The target was a lytic transglycosylase from Burkholderia cepacia, possibly a single domain of the full protein; enzymes of this family cleave the peptidoglycan of bacterial cell walls. The binder was an antibody Fv, one heavy-chain and one light-chain variable domain, with each chain numbered sequentially from its first residue. All structures and binding effects described here were computed, and experiments would be needed to confirm them.

Target sequence: MMGGEPPVVPPNFPVLACVVQAAHQNDIPLALLLAIGKQEGGRVGMRKPNTDGSTDNGPMQINNRAWGARLSTYGITMDMVADDPCVNVHTAAFILRTEINSAGGNVWFGVGHYHSRTPWRANQYMQLVWKRYQPIVEELERLGYRD

Starting binder: VH: QVQLVQSGAEVKKPGSSVKVSCKASGGIFALAAISWVRQAPGQGLEWMGWINHIIVKENYAQKFQGRVIITADESSNTAYMELNSLKSEDTAVYYCAKLVVHSSNGSGTGSTLSLDIWGQGTMVTVSS VL: DIVLTQTPLSLPVSLGDQASISCRSSQSVLHSNGNTSLHWYLQKPGQSPKLLIYKVSNRHSGVPDRFSGSGSGTDFTLKISRVEAEDLGVYFCSQTDDKFVTTFGAGTKLELK

Predicted complex (target, then binder):
């Protein structure tokens, strides 16, 4: 039996069904996508300003300067990203897969690059996500979910 | 540059179905945000629906709910529109078009969607 | 759904004339993000529609400066300062709402007298 009681997600975060679908569609472990979400700490509608005038948008904190131009060719607006929780997590999973592929398939380099291309920042970020990832894997296994 | 090439003209009987294809060239992600628009002979443009497979969103015009299915196949870079229960009034040219965000602020952030790139159109004739 | 009403439906002109086409929406086309998603397309005979003006007044790449768009609220206008032969065809206004539903005006045929 695959699943029991679902993991609790915070308010103003994508519903679990969307997170599961986004992870599956982009071949990302569910626990990893959840761990990134926890590390980012964003919420639906959030447009967190940065010093360079850009914003980090929605639950997964997608940056408009880094991604806005590319997402526009895919018919994805930054308002959708900020305000629609399922659009946000699907877009984040797509971004993560793109970064993993750019890293030659190295998942954890992709995770680091989700945050920053600066090596020490990427390394710090991947360690932070790893700390959140491990207990989420254990919780999903206890609840009967399989990645 | 992205180009959209559609399947050829079809003649159909009332009550049957048609499945029109729209093959994108110039990149694997060209299929994100494909809209379908039709034009009956001598008439205006009628939006049918839209799909964006990256964000797993679709929406259909109310008139076509239950009769139209819009899909995408990434392995062939091809989008499809299937219209069921055809009637003579469905005789039209069917277009696929790419919905693109246009930004006026220069940062690449989008605020509006427009139909930027259009296929050549596919004539579907429904006659007894 | 938002209804777009274009006037006139047929606009006979001589080359060199000014032309003005109106598009009126049944309700505001102002998105919740503050932007107005009102666009203009030209369909030349035997061709697919092509994007001409996006977001009320922005010319798409390659569109000559004799084309201009204006308007606000529910009333929008496309103007051609000096009509040329390649401008003949049918002009459509459109809007896309915040649920990505697109509607079109009925079209205005720009044709020679």
């Amino acid at each position: 039996m695959m699943g029991g009681e679902p993991p609790v997600v915070p308010p103003n975060f994508p519903v679990l069904a969307c997170v599961v679908q986004a992870a599956h569609q982009n071949d990302i472990p569910l626990a990893l996508l959840l761990a990134i979400g926890k590390q980012e700490g964003g919420r639906v509608g959030m447009r967190k300003p940065n010093t360079d005038g850009s914003t980090d948008n929605g639950p997964m904190q997608i940056n408009n300067r880094a991604w806005g131009a590319r997402l526009s060719t895919y018919g994805i607006t930054m308002d959708m990203v900020a305000d629609d929780p399922c659009v946000n997590v699907h877009t984040a999973a797509f971004i993560l897969r793109t970064e993993i592929n750019s890293a030659g398939g190295n998942v954890w380099f992709g995770v680091g690059h989700y945050h920053s291309r600066t090596p020490w920042r990427a390394n710090q970020y991947m360690q932070l996500v790893w700390k959140r990832y491990q207990p989420i894997v254990e919780e999903l296994e206890r609840l009967g979910y399989r990645d | 540059q992205v180009q959209l090439v559609q399947s050829g003209a079809e003649v159909k009987k009332p009550g049957s179905s048609v499945k029109v294809s729209c093959k994108a060239s110039g990149g694997i992600f060209a299929l994100a945000a494909i809209s379908w628009v039709r034009q009956a002979p001598g008439q205006g443009l009628e939006w049918m629906g839209w799909i964006n497979h990256i964000i797993v969103k679709e929406n259909y015009a109310q008139k076509f709910q239950g009769r139209v299915i819009i899909t995408a196949d990434e392995s062939s870079n091809t989008a499809y529109m299937e219209l069921n229960s055809l009637k003579s009034e469905d005789t039209a040219v069917y277009y696929c078009a790419k919905l693109v965000v246009h930004s006026s602020n220069g940062s690449g952030t989008g605020s509006t969607l427009s139909l930027d790139i259009w296929g050549q159109g596919t004539m579907v004739t429904v006659s007894s | 759904d938002i209804v777009l009403t274009q006037t006139p439906l047929s606009l006979p002109v001589s080359l060199g004339d000014q032309a003005s086409i109106s598009c009126r929406s049944s309700q505001s086309v102002l998105h919740s993000n503050g932007n107005t998603s009102l666009h203009w397309y030209l369909q030349k005979p035997g061709q697919s529609p092509k994007l001409l003006i996006y977001k009320v007044s922005n010319r798409h790449s390659g569109v000559p400066d004799r084309f201009s768009g204006s308007g606000s609220g529910t009333d929008f206008t496309l103007k051609i300062s000096r009509v040329e032969a390649e401008d003949l065809g049918v002009y459509f206004c459109s809007q896309t709402d915040d649920k990505f539903v697109t509607t079109f005006g009925a079209g205005t045929k720009l044709e020679l007298k």

The site was a groove-like patchwork of helices and loops. Target Tyr74, Ile76, Val87 and Phe94 offered greasy surface, Asp79 and Asp84 offered negative charge, and the stretch from Ser72 to Thr77 exposed backbone groups. In the starting model the heavy chain did most of the work. Phe29, Ala32, Ile54 and Ile55 covered the greasy surface, the Asn52 side chain hydrogen-bonded to the backbone of target Tyr74, and Lys57 formed a salt bridge with target Asp84. In the third heavy-chain loop, Lys98 and Val101 held the Ser72–Thr77 stretch. The light chain added an Asn33 hydrogen bond to target Asp79 and a Phe100 contact with target Met80. This starting design was the first reference.

The first mutant combined heavy-chain Asn52→Val and Val56→Thr. Taken together, the two changes appeared to disfavor binding strongly in the prediction, and the reference stood. Asn52 had bonded to the backbone of target Tyr74, and Val56 had rested against target His90. The mutant gave no reliable modelled arrangement, so its new contacts could not be read. Valine cannot make a side-chain hydrogen bond, which may have contributed, but the pair was not separated.

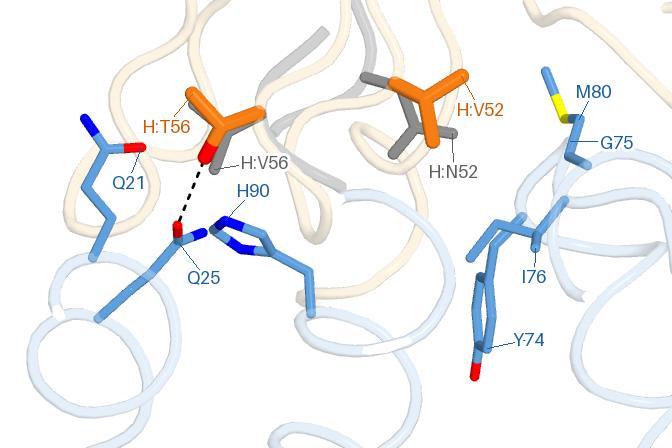
Heavy-chain Asn52→Val and Val56→Thr, with the old side chains in gray, the new ones in orange and target residues Gln21, Gln25, Tyr74, Gly75, Ile76, Met80 and His90 in blue. Only one of the repeated predictions is pictured each time, with dashes for its possible hydrogen bonds; the text goes by what most predictions agree on, which may be fewer bonds.

The next mutant carried heavy-chain Ile54→Val and Ile55→Ser. Scored against the reference, it was predicted to be severely detrimental, and neither change was kept. Ile54 had lain against target Tyr74, Ile76 and Phe94, and Ile55 against target Ile76 and Val87. Again no trustworthy arrangement emerged. The likely reason is lost greasy surface, since valine is smaller than isoleucine and serine is both small and polar; how much each change contributed is unknown.

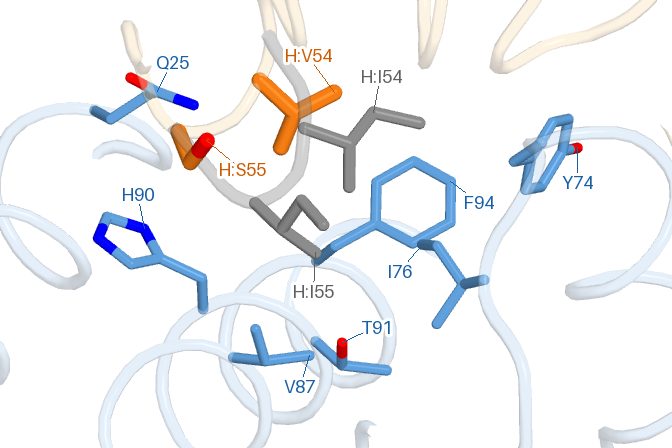
Heavy-chain Ile54→Val and Ile55→Ser, laid onto the earlier design's pose, near target Gln25, Tyr74, Ile76, Val87, His90, Thr91 and Phe94.

Another mutant paired heavy-chain Asn52→Arg with Val100→Thr. Our model estimated that the pair greatly diminished binding, so the reference was unchanged. Val100 had only grazed target Ser72, whereas Asn52 supplied the hydrogen bond to the backbone of Tyr74. The mutant's arrangement was too uncertain to interpret. Arginine is much larger than asparagine and charged, so it may have fitted poorly there, though the companion change blurs the inference.

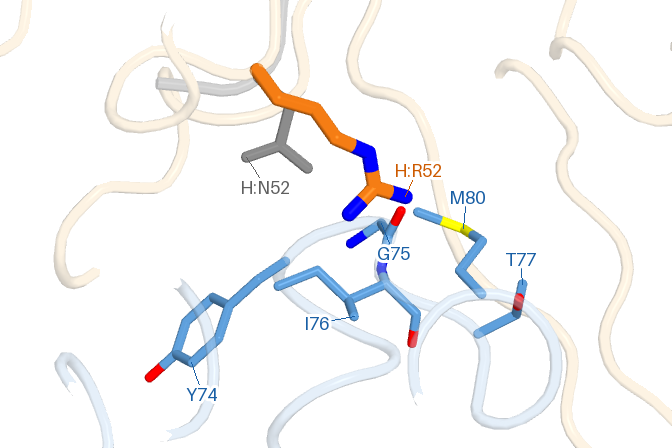
Heavy-chain Asn52→Arg, laid onto the earlier design's pose, near target Tyr74, Gly75, Ile76, Thr77 and Met80.

Heavy-chain Phe29→Tyr and Ser107→Phe were then made together. Taken as a pair, they appeared to favor binding in the prediction, and both were carried into a new reference. Tyr29 kept the contacts of Phe29 with target Tyr74 and Phe94. Residue 107, which as serine had merely brushed target Asn64, now lay against Asn64 and Arg65 as phenylalanine. The larger aromatic surface probably helped, but the two changes were never tested apart. The gain was predicted even though light-chain Asn33 lost its hydrogen bond to Asp79 in this model.

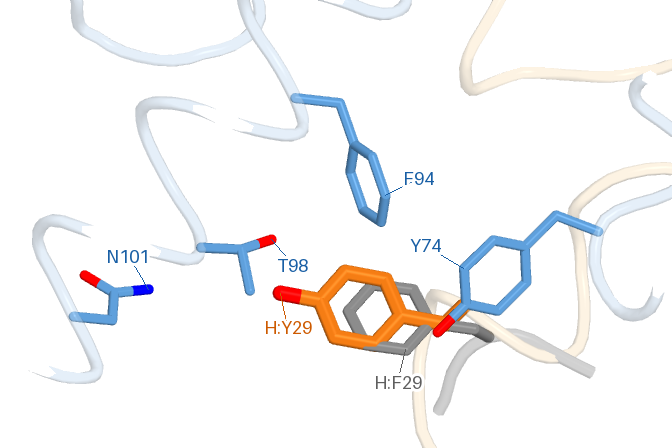
Heavy-chain Phe29→Tyr, near target Tyr74, Phe94, Thr98 and Asn101.

Heavy-chain His53→Gln came next, alone. Scored against the new reference, this mutant was predicted to be inconsequential, and His53 was retained. Residue 53 met target Gln25 through its own backbone, and that hydrogen bond survived. This probably explains why exchanging one polar side chain for another mattered little. The light-chain Asn33 bond to Asp79 reappeared in this model, without a clear predicted benefit.

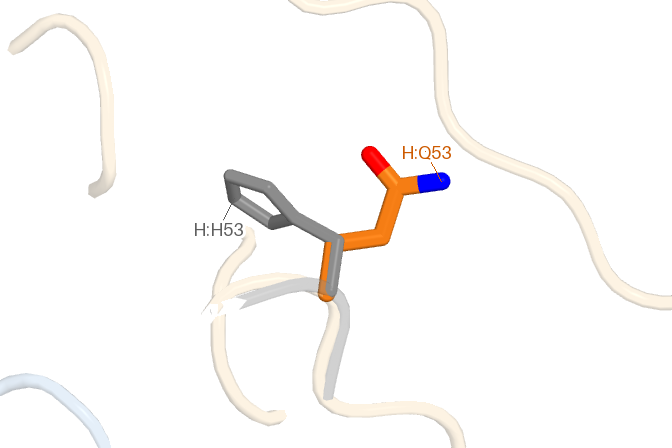
Heavy-chain His53→Gln, with no target residue close enough to be drawn.

In the third heavy-chain loop, Gly108→Tyr was introduced. Our model estimated that this change improved binding, and it joined the reference. Gly108 had made only slight contact with target Gly68 and Met78; Tyr108 settled against Gly68, Ala69 and Ser72. Its neighbor Phe107 also shifted, reaching target Gly53 and Ser54 and gaining a backbone hydrogen bond to Asn64, while its side-chain contact with Asn64 dropped out. The inference is that a broad aromatic ring suited these small target residues, where glycine had no side chain to offer.

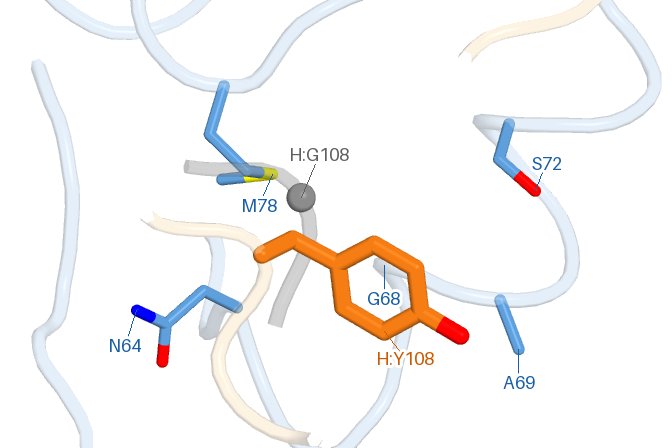
Heavy-chain Gly108→Tyr, near target Asn64, Gly68, Ala69, Ser72 and Met78.

On the light chain, Lys99→Thr was tried. Taken on its own, it appeared to be binding-neutral in the prediction, and Lys99 stayed. Neither side chain held a lasting contact with the target, so losing the positive charge had no visible consequence at the interface.

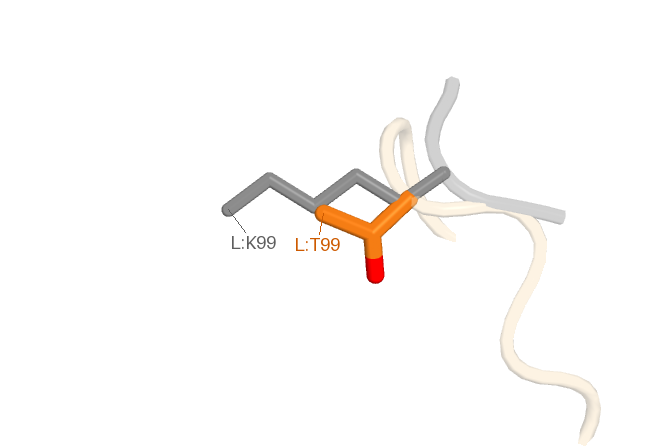
Light-chain Lys99→Thr, with no target residue close enough to be drawn.

Two heavy-chain changes, Asn52→Leu and Tyr108→Arg, were combined in the following mutant. Scored against the reference, it was predicted to be markedly detrimental, and both were dropped. The reference had the Asn52 bond to the Tyr74 backbone and the Tyr108 contacts with Gly68, Ala69 and Ser72. No dependable arrangement was obtained for the mutant. Leucine could not replace the side-chain hydrogen bond, and arginine lacks tyrosine's aromatic ring; either loss, or both, may have been responsible.

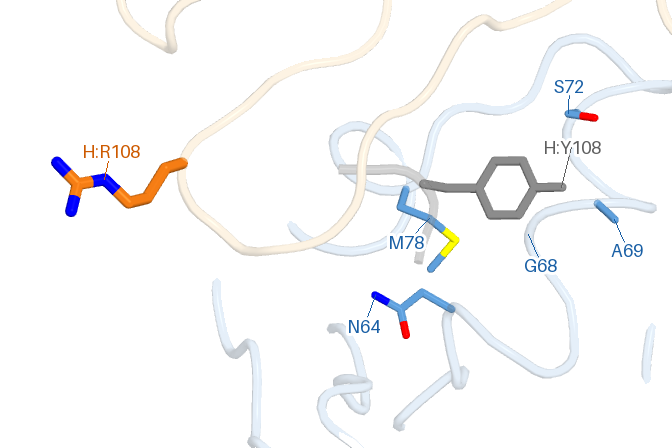
Heavy-chain Tyr108→Arg, laid onto the earlier design's pose, near target Asn64, Gly68, Ala69, Ser72 and Met78.

Heavy-chain Lys57→Ala was a single change. Our model estimated that it diminished binding, and Lys57 was kept. Lysine had paired its positive charge with target Asp84 and lain along Val87; alanine did neither. Ile55 picked up a contact with His90, and Val56 one with Gln25, but these evidently did not compensate. The lost charge pairing is the likeliest reason.

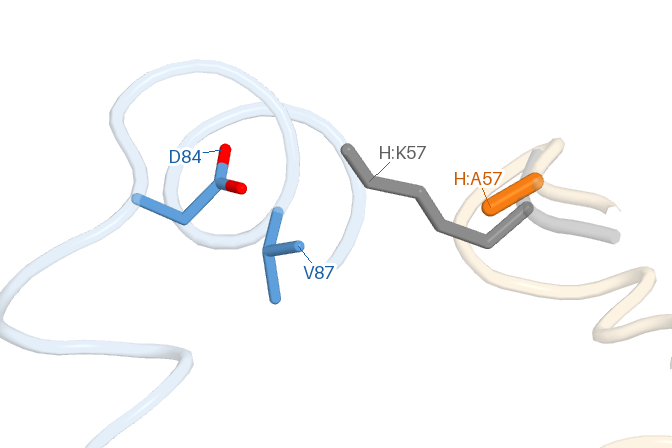
Heavy-chain Lys57→Ala, near target Asp84 and Val87.

In the first heavy-chain loop, Ile28→His was tested. Taken on its own, it appeared to favor binding in the prediction, and it entered the reference. Ile28 had made no lasting contact with the target, and His28 only skimmed Tyr74. So slight a contact does not explain the gain, and its cause remains open.

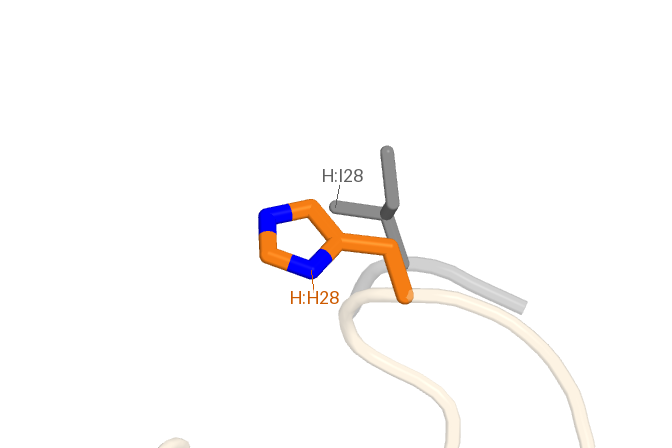
Heavy-chain Ile28→His, with no target residue close enough to be drawn.

Light-chain Asn33→Ser followed. Scored against the updated reference, the mutant was predicted to be inconsequential, and Asn33 remained. Asparagine had hydrogen-bonded to target Asp79, while the shorter serine only just reached it. The bond therefore seemed to contribute little to predicted affinity.

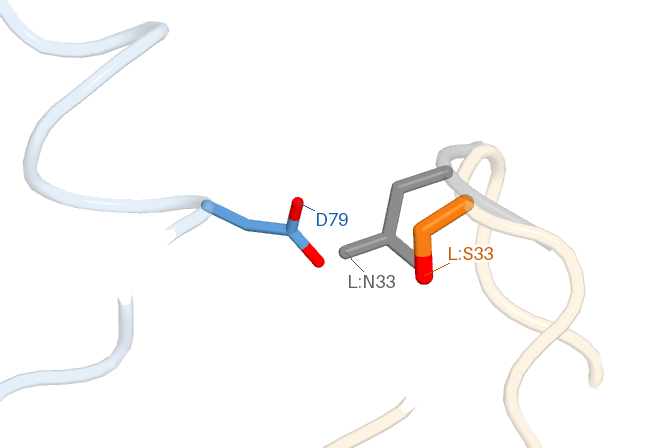
Light-chain Asn33→Ser, near target Asp79.

Light-chain His31→Arg was next combined with Lys99→Thr. Our model estimated that the pair did not change binding, and neither was adopted. None of the old or new side chains held the target steadily. Heavy-chain Tyr108 lost its contact with Ser72 in this model, at no evident cost.

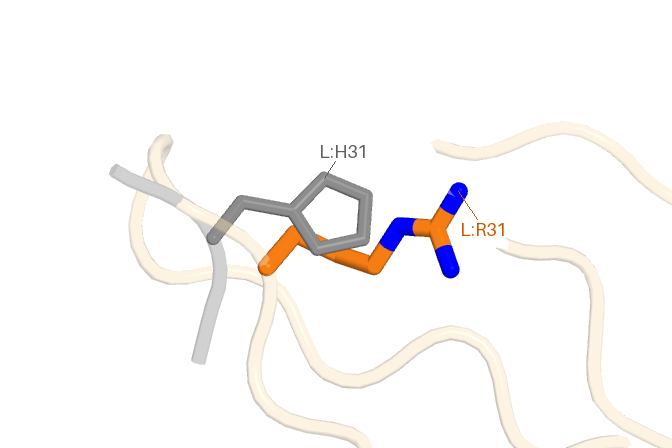
Light-chain His31→Arg, with no target residue close enough to be drawn.

Light-chain Ser37→Tyr was then made alone. It appeared to disfavor binding strongly in the prediction, and Ser37 was retained. Neither residue touched the target steadily, yet the whole modelled pose shifted. Heavy-chain Lys98 lost its hydrogen bond to the Thr73 backbone, and Val101 lost its backbone bond with Ser72 and its contact with Gly75. Tyrosine's much greater bulk may have disturbed the arrangement indirectly.

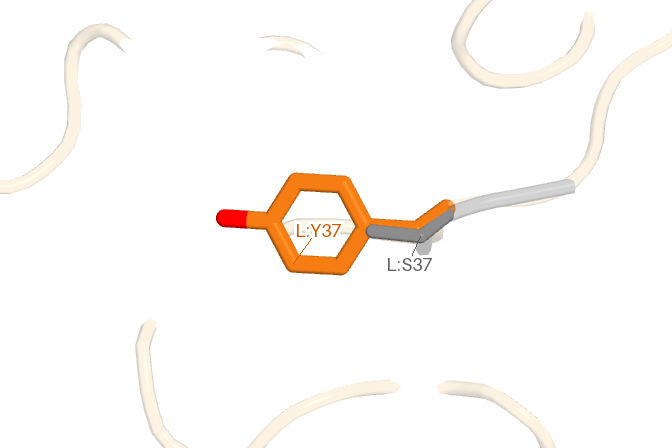
Light-chain Ser37→Tyr, with the old binder laid onto the new pose and no target residue close enough to be drawn.

Light-chain Ser32→Ala was also examined. Scored against the reference, it was predicted to be inconsequential, and Ser32 stayed. Neither side chain met the target steadily, so removing one small polar group left the interface essentially as it was.

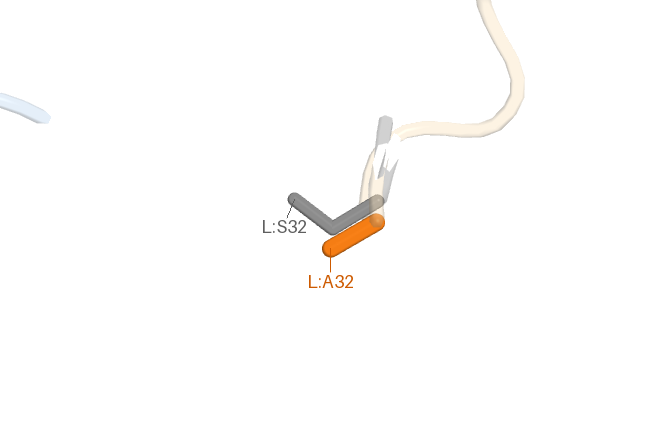
Light-chain Ser32→Ala, with no target residue close enough to be drawn.

Heavy-chain Lys57→Leu revisited the residue facing Asp84. Our model estimated that this change greatly diminished binding, and the reference kept its lysine. Leucine preserved the contact with Val87, and Ile55 gained one with His90, but the salt bridge was gone. Greasy contact alone apparently could not stand in for the positive charge.

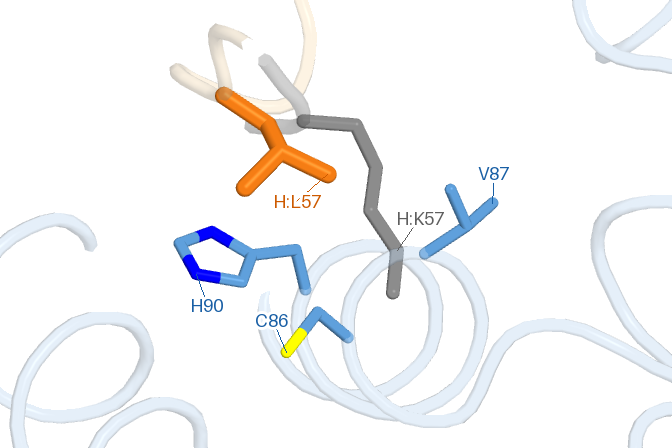
Heavy-chain Lys57→Leu, with the old binder laid onto the new pose, near target Cys86, Val87 and His90.

The best design overall was therefore the reference carrying four heavy-chain changes, Ile28→His, Phe29→Tyr, Ser107→Phe and Gly108→Tyr, and it was predicted to bind far better than the starting design.

Final binder: VH: QVQLVQSGAEVKKPGSSVKVSCKASGGHYALAAISWVRQAPGQGLEWMGWINHIIVKENYAQKFQGRVIITADESSNTAYMELNSLKSEDTAVYYCAKLVVHSSNGFYTGSTLSLDIWGQGTMVTVSS VL: DIVLTQTPLSLPVSLGDQASISCRSSQSVLHSNGNTSLHWYLQKPGQSPKLLIYKVSNRHSGVPDRFSGSGSGTDFTLKISRVEAEDLGVYFCSQTDDKFVTTFGAGTKLELK

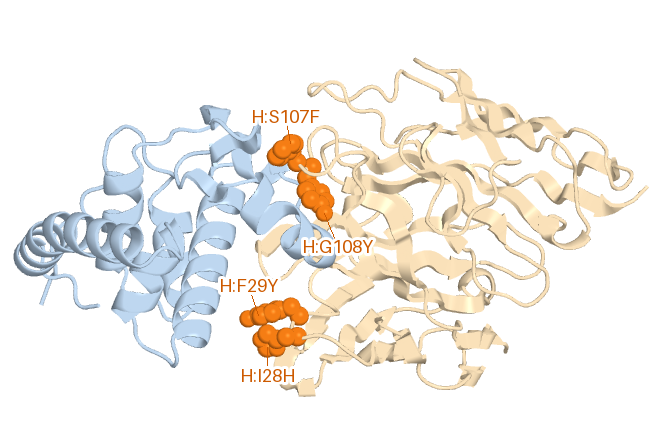
The whole final complex, with the target in pale blue, the binder in pale orange and the side chains that differ from the start as orange spheres.

For this target, the predictions favored a heavy chain that combined greasy, aromatic and charged contacts. Position 57 called for a positive charge opposite Asp84: both alanine and leucine were predicted to weaken binding, even though leucine kept the contact with Val87. Position 52 seemed to want asparagine, whose side chain bonded to the Tyr74 backbone. Valine, arginine and leucine all accompanied large predicted losses, but always beside a second change. Positions 54 and 55 probably needed full-sized greasy side chains against Tyr74, Ile76, Val87 and Phe94, though they were altered only together.

In the third heavy-chain loop, tyrosine at 108 was favored over glycine beside Gly68, Ala69 and Ser72, while arginine there was tested only alongside a change at 52. Phenylalanine at 107 and tyrosine at 29 came as a favorable pair, so their separate merits are unknown. Histidine at 28 was also favored, for reasons the contacts did not show. Lys98 and Val101 held the Ser72–Thr77 stretch but were never themselves replaced.

The light chain was more tolerant at the positions tried: 32, 33 and 99 accepted changes with little predicted effect, as did 31 when changed together with 99. Position 37 was the exception, where bulky tyrosine was best avoided despite lying away from the target. The predictions thus favored keeping the charge at 57, the asparagine at 52 and the greasy pair at 54 and 55, and adding aromatic surface at the tip of the third heavy-chain loop.